Shaping a nanobody against a recombinase family protein

The starting design is a nanobody that sits mostly against helices of its target, a recombinase family protein from Anaerotignum.

Target sequence: MQRHIPLGYCVAQGKAQIDPENSQVVQAIYQAYDNGASCNAIAKDLTAKGIRTANQKAVWHCCMVGKILENKKYLGDGFYPKMIEEALFQRVQNRRKERAEKLGKSKHPKRA

Starting nanobody: QVQLVESGGGLVQSGDSLRLSCTASGRLFIFGTVGWYRQAPGKRRELVADISLLDLTNYADSVKGRFTISRDNTKDTVYLQMNSLKPEDTAVYYCNAKRQNSDEEYWGKGTQVTVSS

Co-folded model of the target and the binder:
Amino acid sequence: MQRHIPLGYCVAQGKAQIDPENSQVVQAIYQAYDNGASCNAIAKDLTAKGIRTANQKAVWHCCMVGKILENKKYLGDGFYPKMIEEALFQRVQNRRKERAEKLGKSKHPKRA
Amino acid sequence: QVQLVESGGGLVQSGDSLRLSCTASGRLFIFGTVGWYRQAPGKRRELVADISLLDLTNYADSVKGRFTISRDNTKDTVYLQMNSLKPEDTAVYYCNAKRQNSDEEYWGKGTQVTVSS
Repeated sequence: MQRHIPLGYCVAQGKAQIDPENSQVVQAIYQAYDNGASCNAIAKDLTAKGIRTANQKAVWHCCMVGKILENKKYLGDGFYPKMIEEALFQRVQNRRKERAEKLGKSKHPKRA
Repeated sequence: QVQLVESGGGLVQSGDSLRLSCTASGRLFIFGTVGWYRQAPGKRRELVADISLLDLTNYADSVKGRFTISRDNTKDTVYLQMNSLKPEDTAVYYCNAKRQNSDEEYWGKGTQVTVSS
């Protein structure tokens, strides 16, 4: 059973709808990452601006930003309306993959 | 329904500075992109600058280095600091606010900026 509605959506009349305020936060997170910001930098900026997490906490952590950036529900499906354009989502995934591969290569090298 | 009210326009000399303000009648936070457009007589309205919720900015090439946009969501206000003004900056300046994923867009009535040589 899913216990979380992704940030940027609300449920009304049995359907997911775009939350007019929090959807703008999701958009801004994607745009900032696409423009080169790290998850940690985005989390610090959100915290400094007083923007609340999905669970109404005051402090953002980079893992929370990462979970938003990976969430395919923002492309839209049978329940969640589309929020993030496919081109933007794909650019973000490409950058996430590149950064993860560099980290894995430098810290957890594969055996020959 | 949101109303945008500009202020700070006027007549100045070349080289002077002006600061435009635009105050929203509702929370500016609900708009992902806010900014300034301008329209000179006989020309199309053009983007001057915009700013995202997380302060990602865009500027027209003609104003880069001279103009600075900022937003203060606690005051529901967006600012345009215009330095080193030139006669070609003469235009009506319009405040604009857009909600992402929506056709929801608002325009102010505009404020005249006139830069004499």

Numbering runs sequentially along each chain and follows no antibody scheme. All structures and outcomes here are computed, and none has been checked by experiment.

All three nanobody loops meet the target. In CDR1, Arg27 forms a salt bridge with target Glu21. In CDR2, Leu53 and Leu54 lie against a largely nonpolar patch, while Asp55 pairs with target Lys49. CDR3 reaches target Pro20, Gln24, Gln27 and Met83. Each design edits the parent sequence, meaning the best one so far. Edited residues always belong to the nanobody.

We begin with Leu53 to Gly and Gln100 to Phe. Leu53 rests on target Val25 and Ala28; Gln100 lies against target Gln27, and its backbone hydrogen-bonds to Gln24. The predicted binding outlook is strongly negative. No reliable pose emerges. Glycine gives up a nonpolar side chain, a plausible cost, but the two edits cannot be separated.

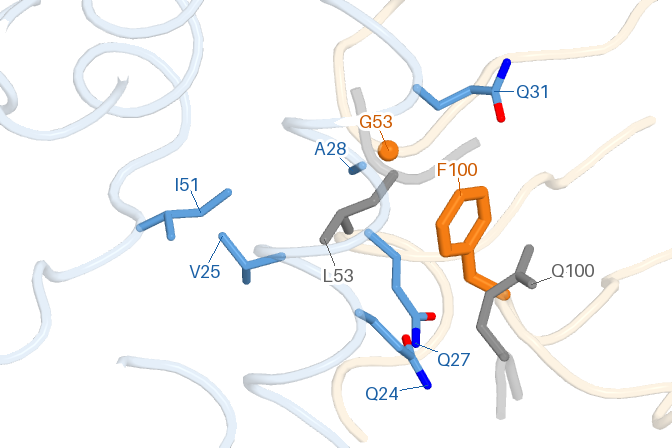
Leu53 to Gly and Gln100 to Phe near target Gln24, Val25, Gln27 and Ala28, with old side chains gray, new ones orange and target residues blue. Here and below, any dashes link polar atoms that lie close in one sampled model; only those that persist from model to model count as bonds in the text.

Next is Arg99 to His. The arginine touches target Pro20 and Gln24 and hydrogen-bonds to the Pro20 backbone. Predicted affinity is lower than that of the parent sequence. Histidine only grazes Gln24, probably because it lacks arginine's reach.

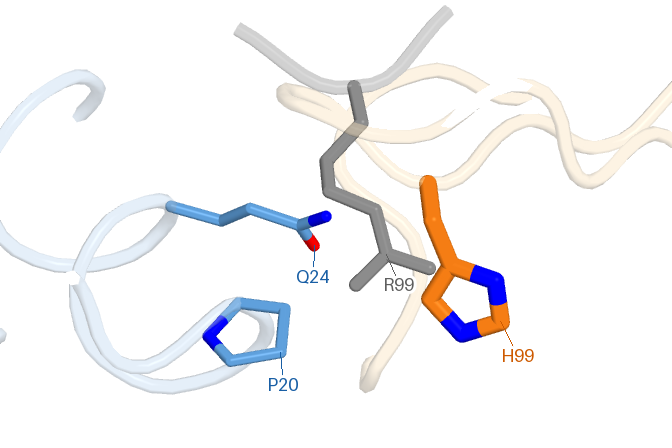
Arg99 to His, with target Pro20 and Gln24.

Now take Gln100 to His, at the residue contacting target Gln24 and Gln27. Predicted affinity rises, and His100 enters the parent sequence. Both contacts persist, while Arg99 loses its hydrogen bond to Pro20. A polar ring may sit well against a glutamine, but the contacts do not explain the gain.

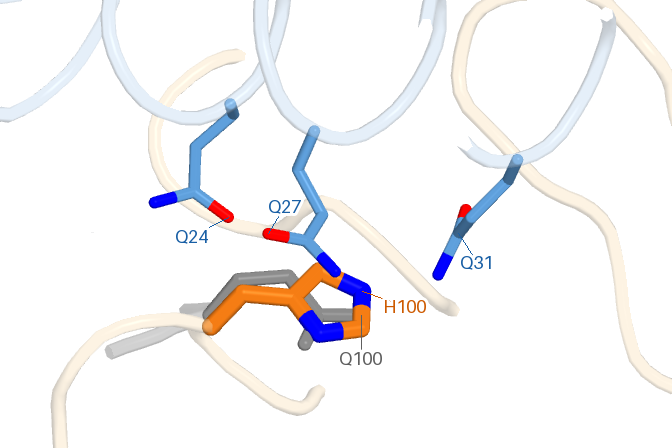
Gln100 to His, with target Gln24, Gln27 and Gln31.

Another design pairs Leu53 to Gly with Asn101 to Gly. Leu53 now touches target Gln24 and Val25; Asn101 lies against target Met83 and hydrogen-bonds to its backbone. Modelled binding deteriorates sharply, and the nanobody has no dependable placement. Removing both side chains may cost packing and loosen two loops at once.

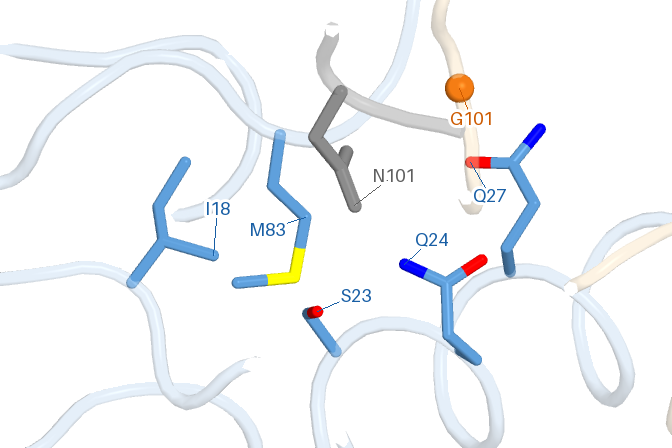
Asn101 to Gly, with the variant laid onto the earlier pose, near target Gln24, Gln27 and Met83.

Consider Arg99 to Thr with His100 to Gln. Both old residues contact target Gln24, and the histidine also meets Gln27. These edits make the nanobody a far poorer predicted binder, with no trustworthy pose. Only Thr99 distinguishes this sequence from the starting design, which points to the short, branched threonine as a poor substitute for arginine.

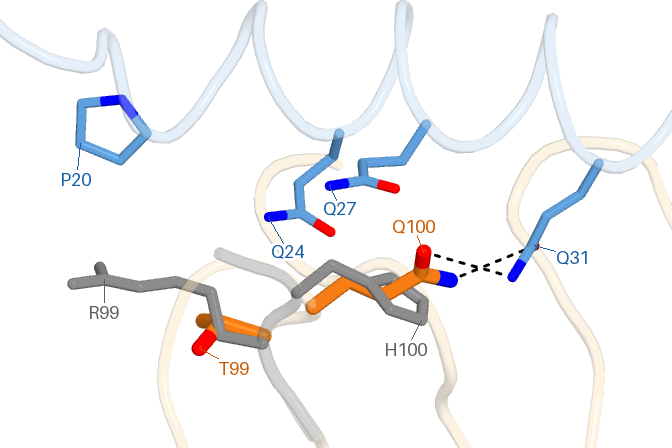
Arg99 to Thr and His100 to Gln, with target Pro20, Gln24 and Gln27.

Leu54 to Trp changes a residue nestled against target Ala28, Ile29 and Leu46. The computed result is a large loss relative to the parent sequence. The pose becomes uncertain, perhaps because the broad indole ring cannot fit where leucine does.

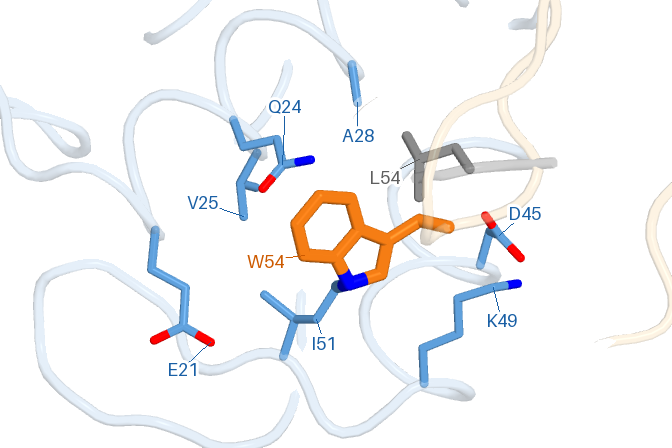
Leu54 to Trp, with target Val25, Ala28, Asp45 and Lys49.

We turn to Asn58 to Asp with His100 to Ile. Asn58 has no lasting target contact, whereas His100 meets target Gln24 and Gln27. The predicted outlook is very unfavorable, and no convincing complex forms. A branched, nonpolar residue may suit those glutamines badly, though the added charge at 58 could also matter.

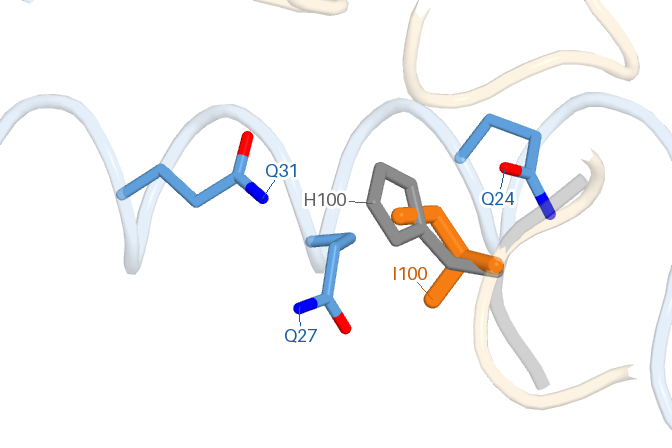
His100 to Ile, with the variant laid onto the earlier pose, near target Gln24, Gln27 and Gln31.

Next come Ile30 to Leu and Leu56 to Thr. Ile30 touches target Pro20 and Glu21, and Leu56 touches target Gln31 and Asn35. Affinity is predicted to be higher, so both edits join the parent sequence. Leu30 keeps Glu21, Thr56 keeps Asn35, and nanobody Asp55 moves near the like-charged target Asp45. Threonine may suit its polar surroundings, but these contacts neither explain the gain nor assign it to one edit.

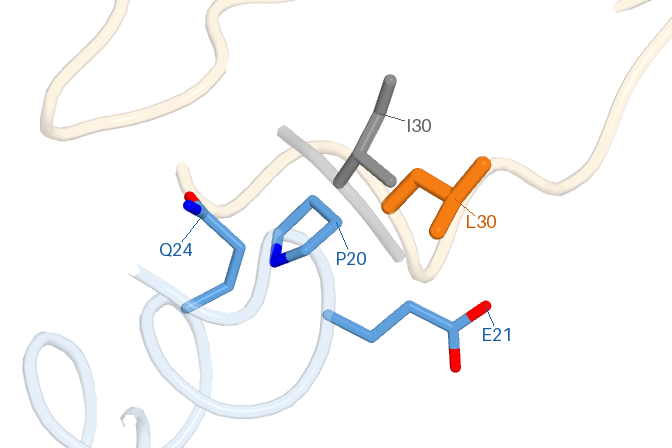
Ile30 to Leu, with target Pro20, Glu21 and Gln24.

Leu54 to Gln puts an amide where leucine meets target Ala28, Ile29 and Leu46. Predicted affinity falls steeply, and no pose can be trusted. Glutamine is similar in size, so the likely problem is a polar group among side chains that offer it no hydrogen bonds.

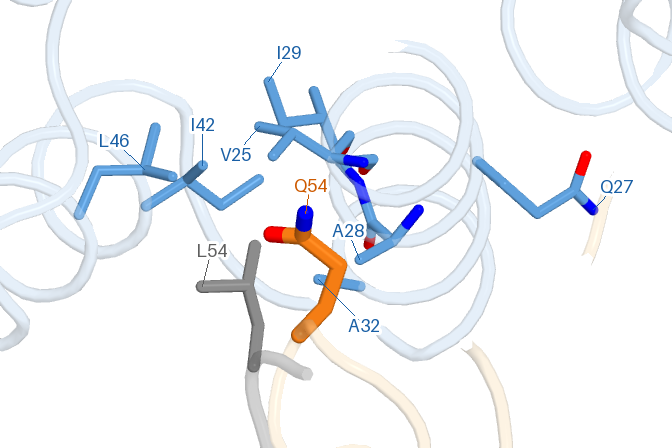
Leu54 to Gln, with the variant laid onto the earlier pose, near target Ala28, Ile29 and Leu46.

Now combine Ser52 to Lys with Leu53 to Phe. Ser52 just brushes target Ala28 and Gln31, while Leu53 rests on target Gln24 and Val25. Modelled binding worsens greatly, leaving the placement unresolved. Both replacements are larger, and either might crowd the helix.

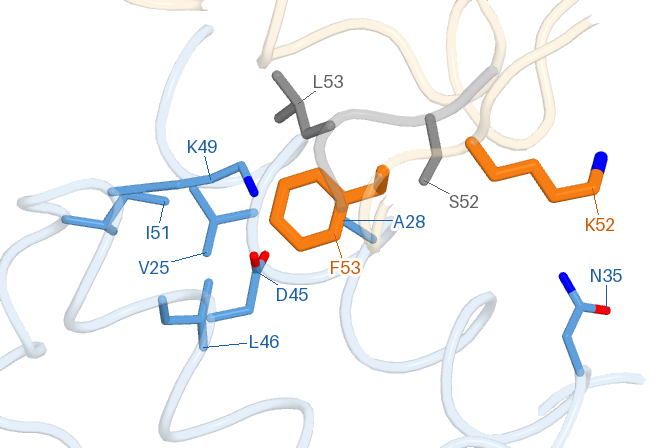
Ser52 to Lys and Leu53 to Phe, with target Val25, Ala28, Asn35 and Lys49.

Leu54 to Ile swaps in an isomer against target Ala28, Ile29 and Leu46. Relative to the parent sequence, this makes a much weaker predicted binder. Isoleucine still reaches Ala28 and Leu46 but misses Ile29. It branches closer to the backbone, which suggests that shape matters here as well as hydrophobicity.

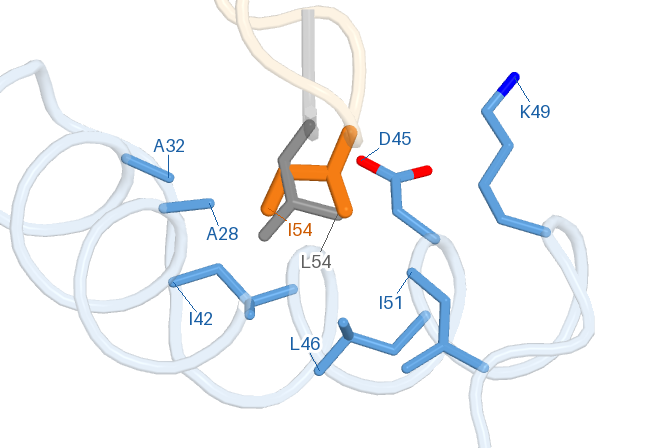
Leu54 to Ile, with target Ala28, Ile42 and Leu46.

Leu54 to Phe offers the same three target residues an aromatic ring. The computed result is a heavy loss, with no settled pose. As with tryptophan, a flat, rigid side chain presumably fits this patch poorly.

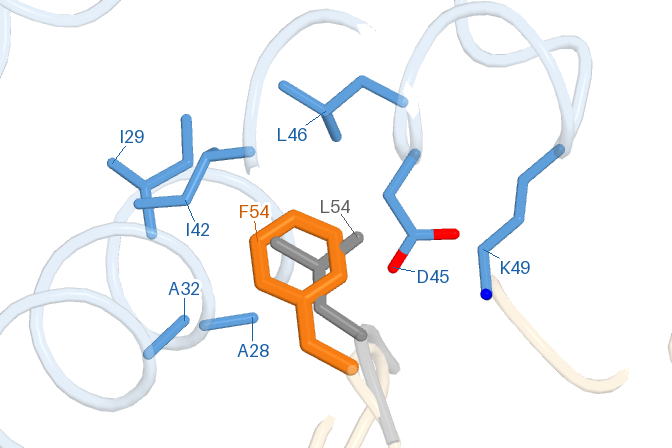
Leu54 to Phe, with target Ala28, Ile29, Ile42 and Leu46.

Leu53 to Glu places a charge where leucine touches target Gln24 and Val25. The predicted outlook is strongly negative, and no reliable complex appears. This edit isolates position 53, and suggests that covering a valine with a carboxylate is costly.

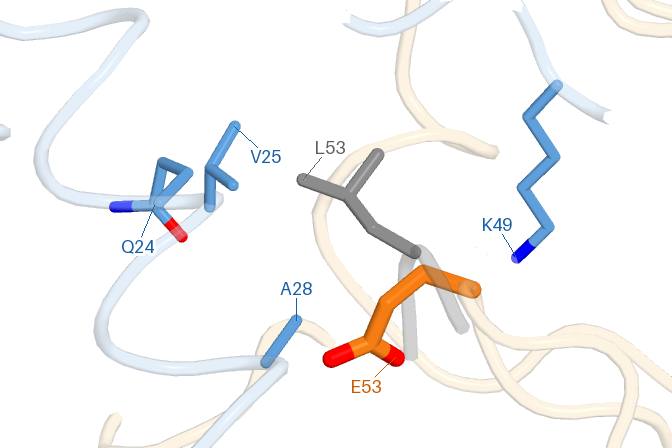
Leu53 to Glu, with target Gln24, Val25 and Ala28.

Arg99 to Tyr replaces a side chain lying against target Pro20 and Gln24. Expected affinity is lower than that of the parent sequence. Tyrosine retains only Gln24. In CDR1, Phe29 also loses target Ile51 and Leu30 loses target Glu21. Like histidine and threonine, tyrosine lacks arginine's flexible, positively charged arm, which may be what this site favors.

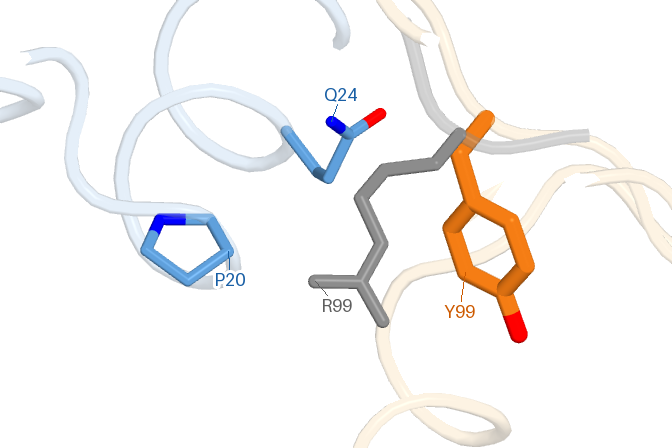
Arg99 to Tyr, with target Pro20 and Gln24.

Take Leu30 to Arg with Ser52 to Asp. Leu30 touches target Glu21, and Ser52 skims target Ala28 and Gln31. Predicted affinity rises, and both edits pass into the parent sequence. Arg30 makes no persistent contact, and Asp52 stays as peripheral as serine was. The changes lie elsewhere: nanobody Phe31 settles onto target Glu21 and Val25, and framework Arg71 approaches the like-charged target Lys49. Three contacts disappear: Phe29 with target Ile51, Arg99 with target Pro20, and the hydrogen bond from the Gly32 backbone to target Gln24. A repacked CDR1 may account for the gain, but neither edit can be credited alone.

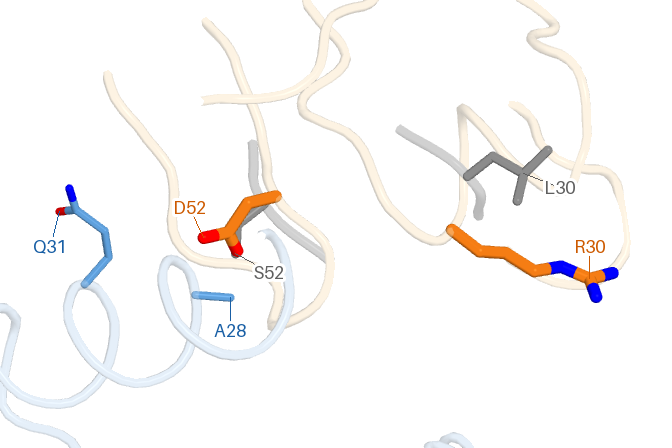
Leu30 to Arg and Ser52 to Asp, with the old binder laid onto the new pose, near target Ala28 and Gln31.

Consider Arg27 to Gly with Asp52 to Asn. Arg27 forms the salt bridge to target Glu21, while Asp52 lightly touches target Ala28 and Gln31. Modelled binding deteriorates markedly. Asn52 gains a hydrogen bond to Gln31 and Gly32 regains its bond to Gln24, but the salt bridge is gone, Phe31 leaves Glu21 and Val25, and Leu53 leaves Ala28. The new hydrogen bonds apparently cannot repay these losses, although the two edits remain entangled.

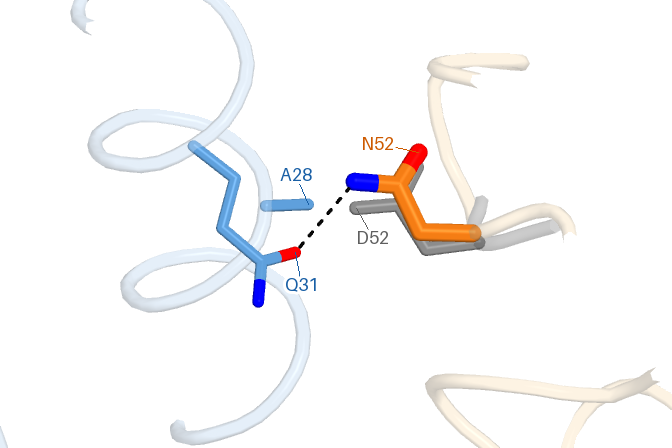
Asp52 to Asn, with target Ala28 and Gln31.

The best design overall therefore carries four edits: Ile30 to Arg (by way of Leu), Ser52 to Asp, Leu56 to Thr and Gln100 to His. It is predicted to bind far better than the starting design, with a confidently modelled interface.

Final nanobody: QVQLVESGGGLVQSGDSLRLSCTASGRLFRFGTVGWYRQAPGKRRELVADIDLLDTTNYADSVKGRFTISRDNTKDTVYLQMNSLKPEDTAVYYCNAKRHNSDEEYWGKGTQVTVSS

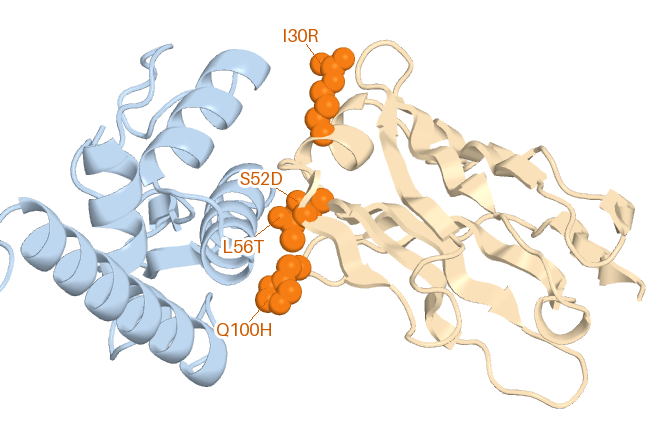
The whole final complex, with the target pale blue, the nanobody pale orange and side chains that differ from the start as orange spheres.

What does this target want? The predictions favor a closely fitted nonpolar center, with nanobody Leu54 against target Ala28, Ile29 and Leu46, Leu53 against Gln24, Val25 and Ala28, and Phe31 over Glu21 and Val25. Around it they favor polar partners. In the best design, Arg27 and Arg99 both form salt bridges with target Glu21, Asp55 pairs with target Lys49, and His100 hydrogen-bonds to target Gln24 and Gln27. Thr56 and Asn101 cover the edges, at target Asn35 and Met83 respectively.

The predictions argue against aromatic, polar or differently branched replacements at 54, a negative charge at 53, and histidine, threonine or tyrosine at 99. Glycine at 27, 53 or 101, phenylalanine at 53 or 100, isoleucine at 100 and lysine at 52 are also suspect, though each is seen only alongside another edit. The room for change appears to lie at 30, 52 and 56, around the rim, and in a polar ring at 100.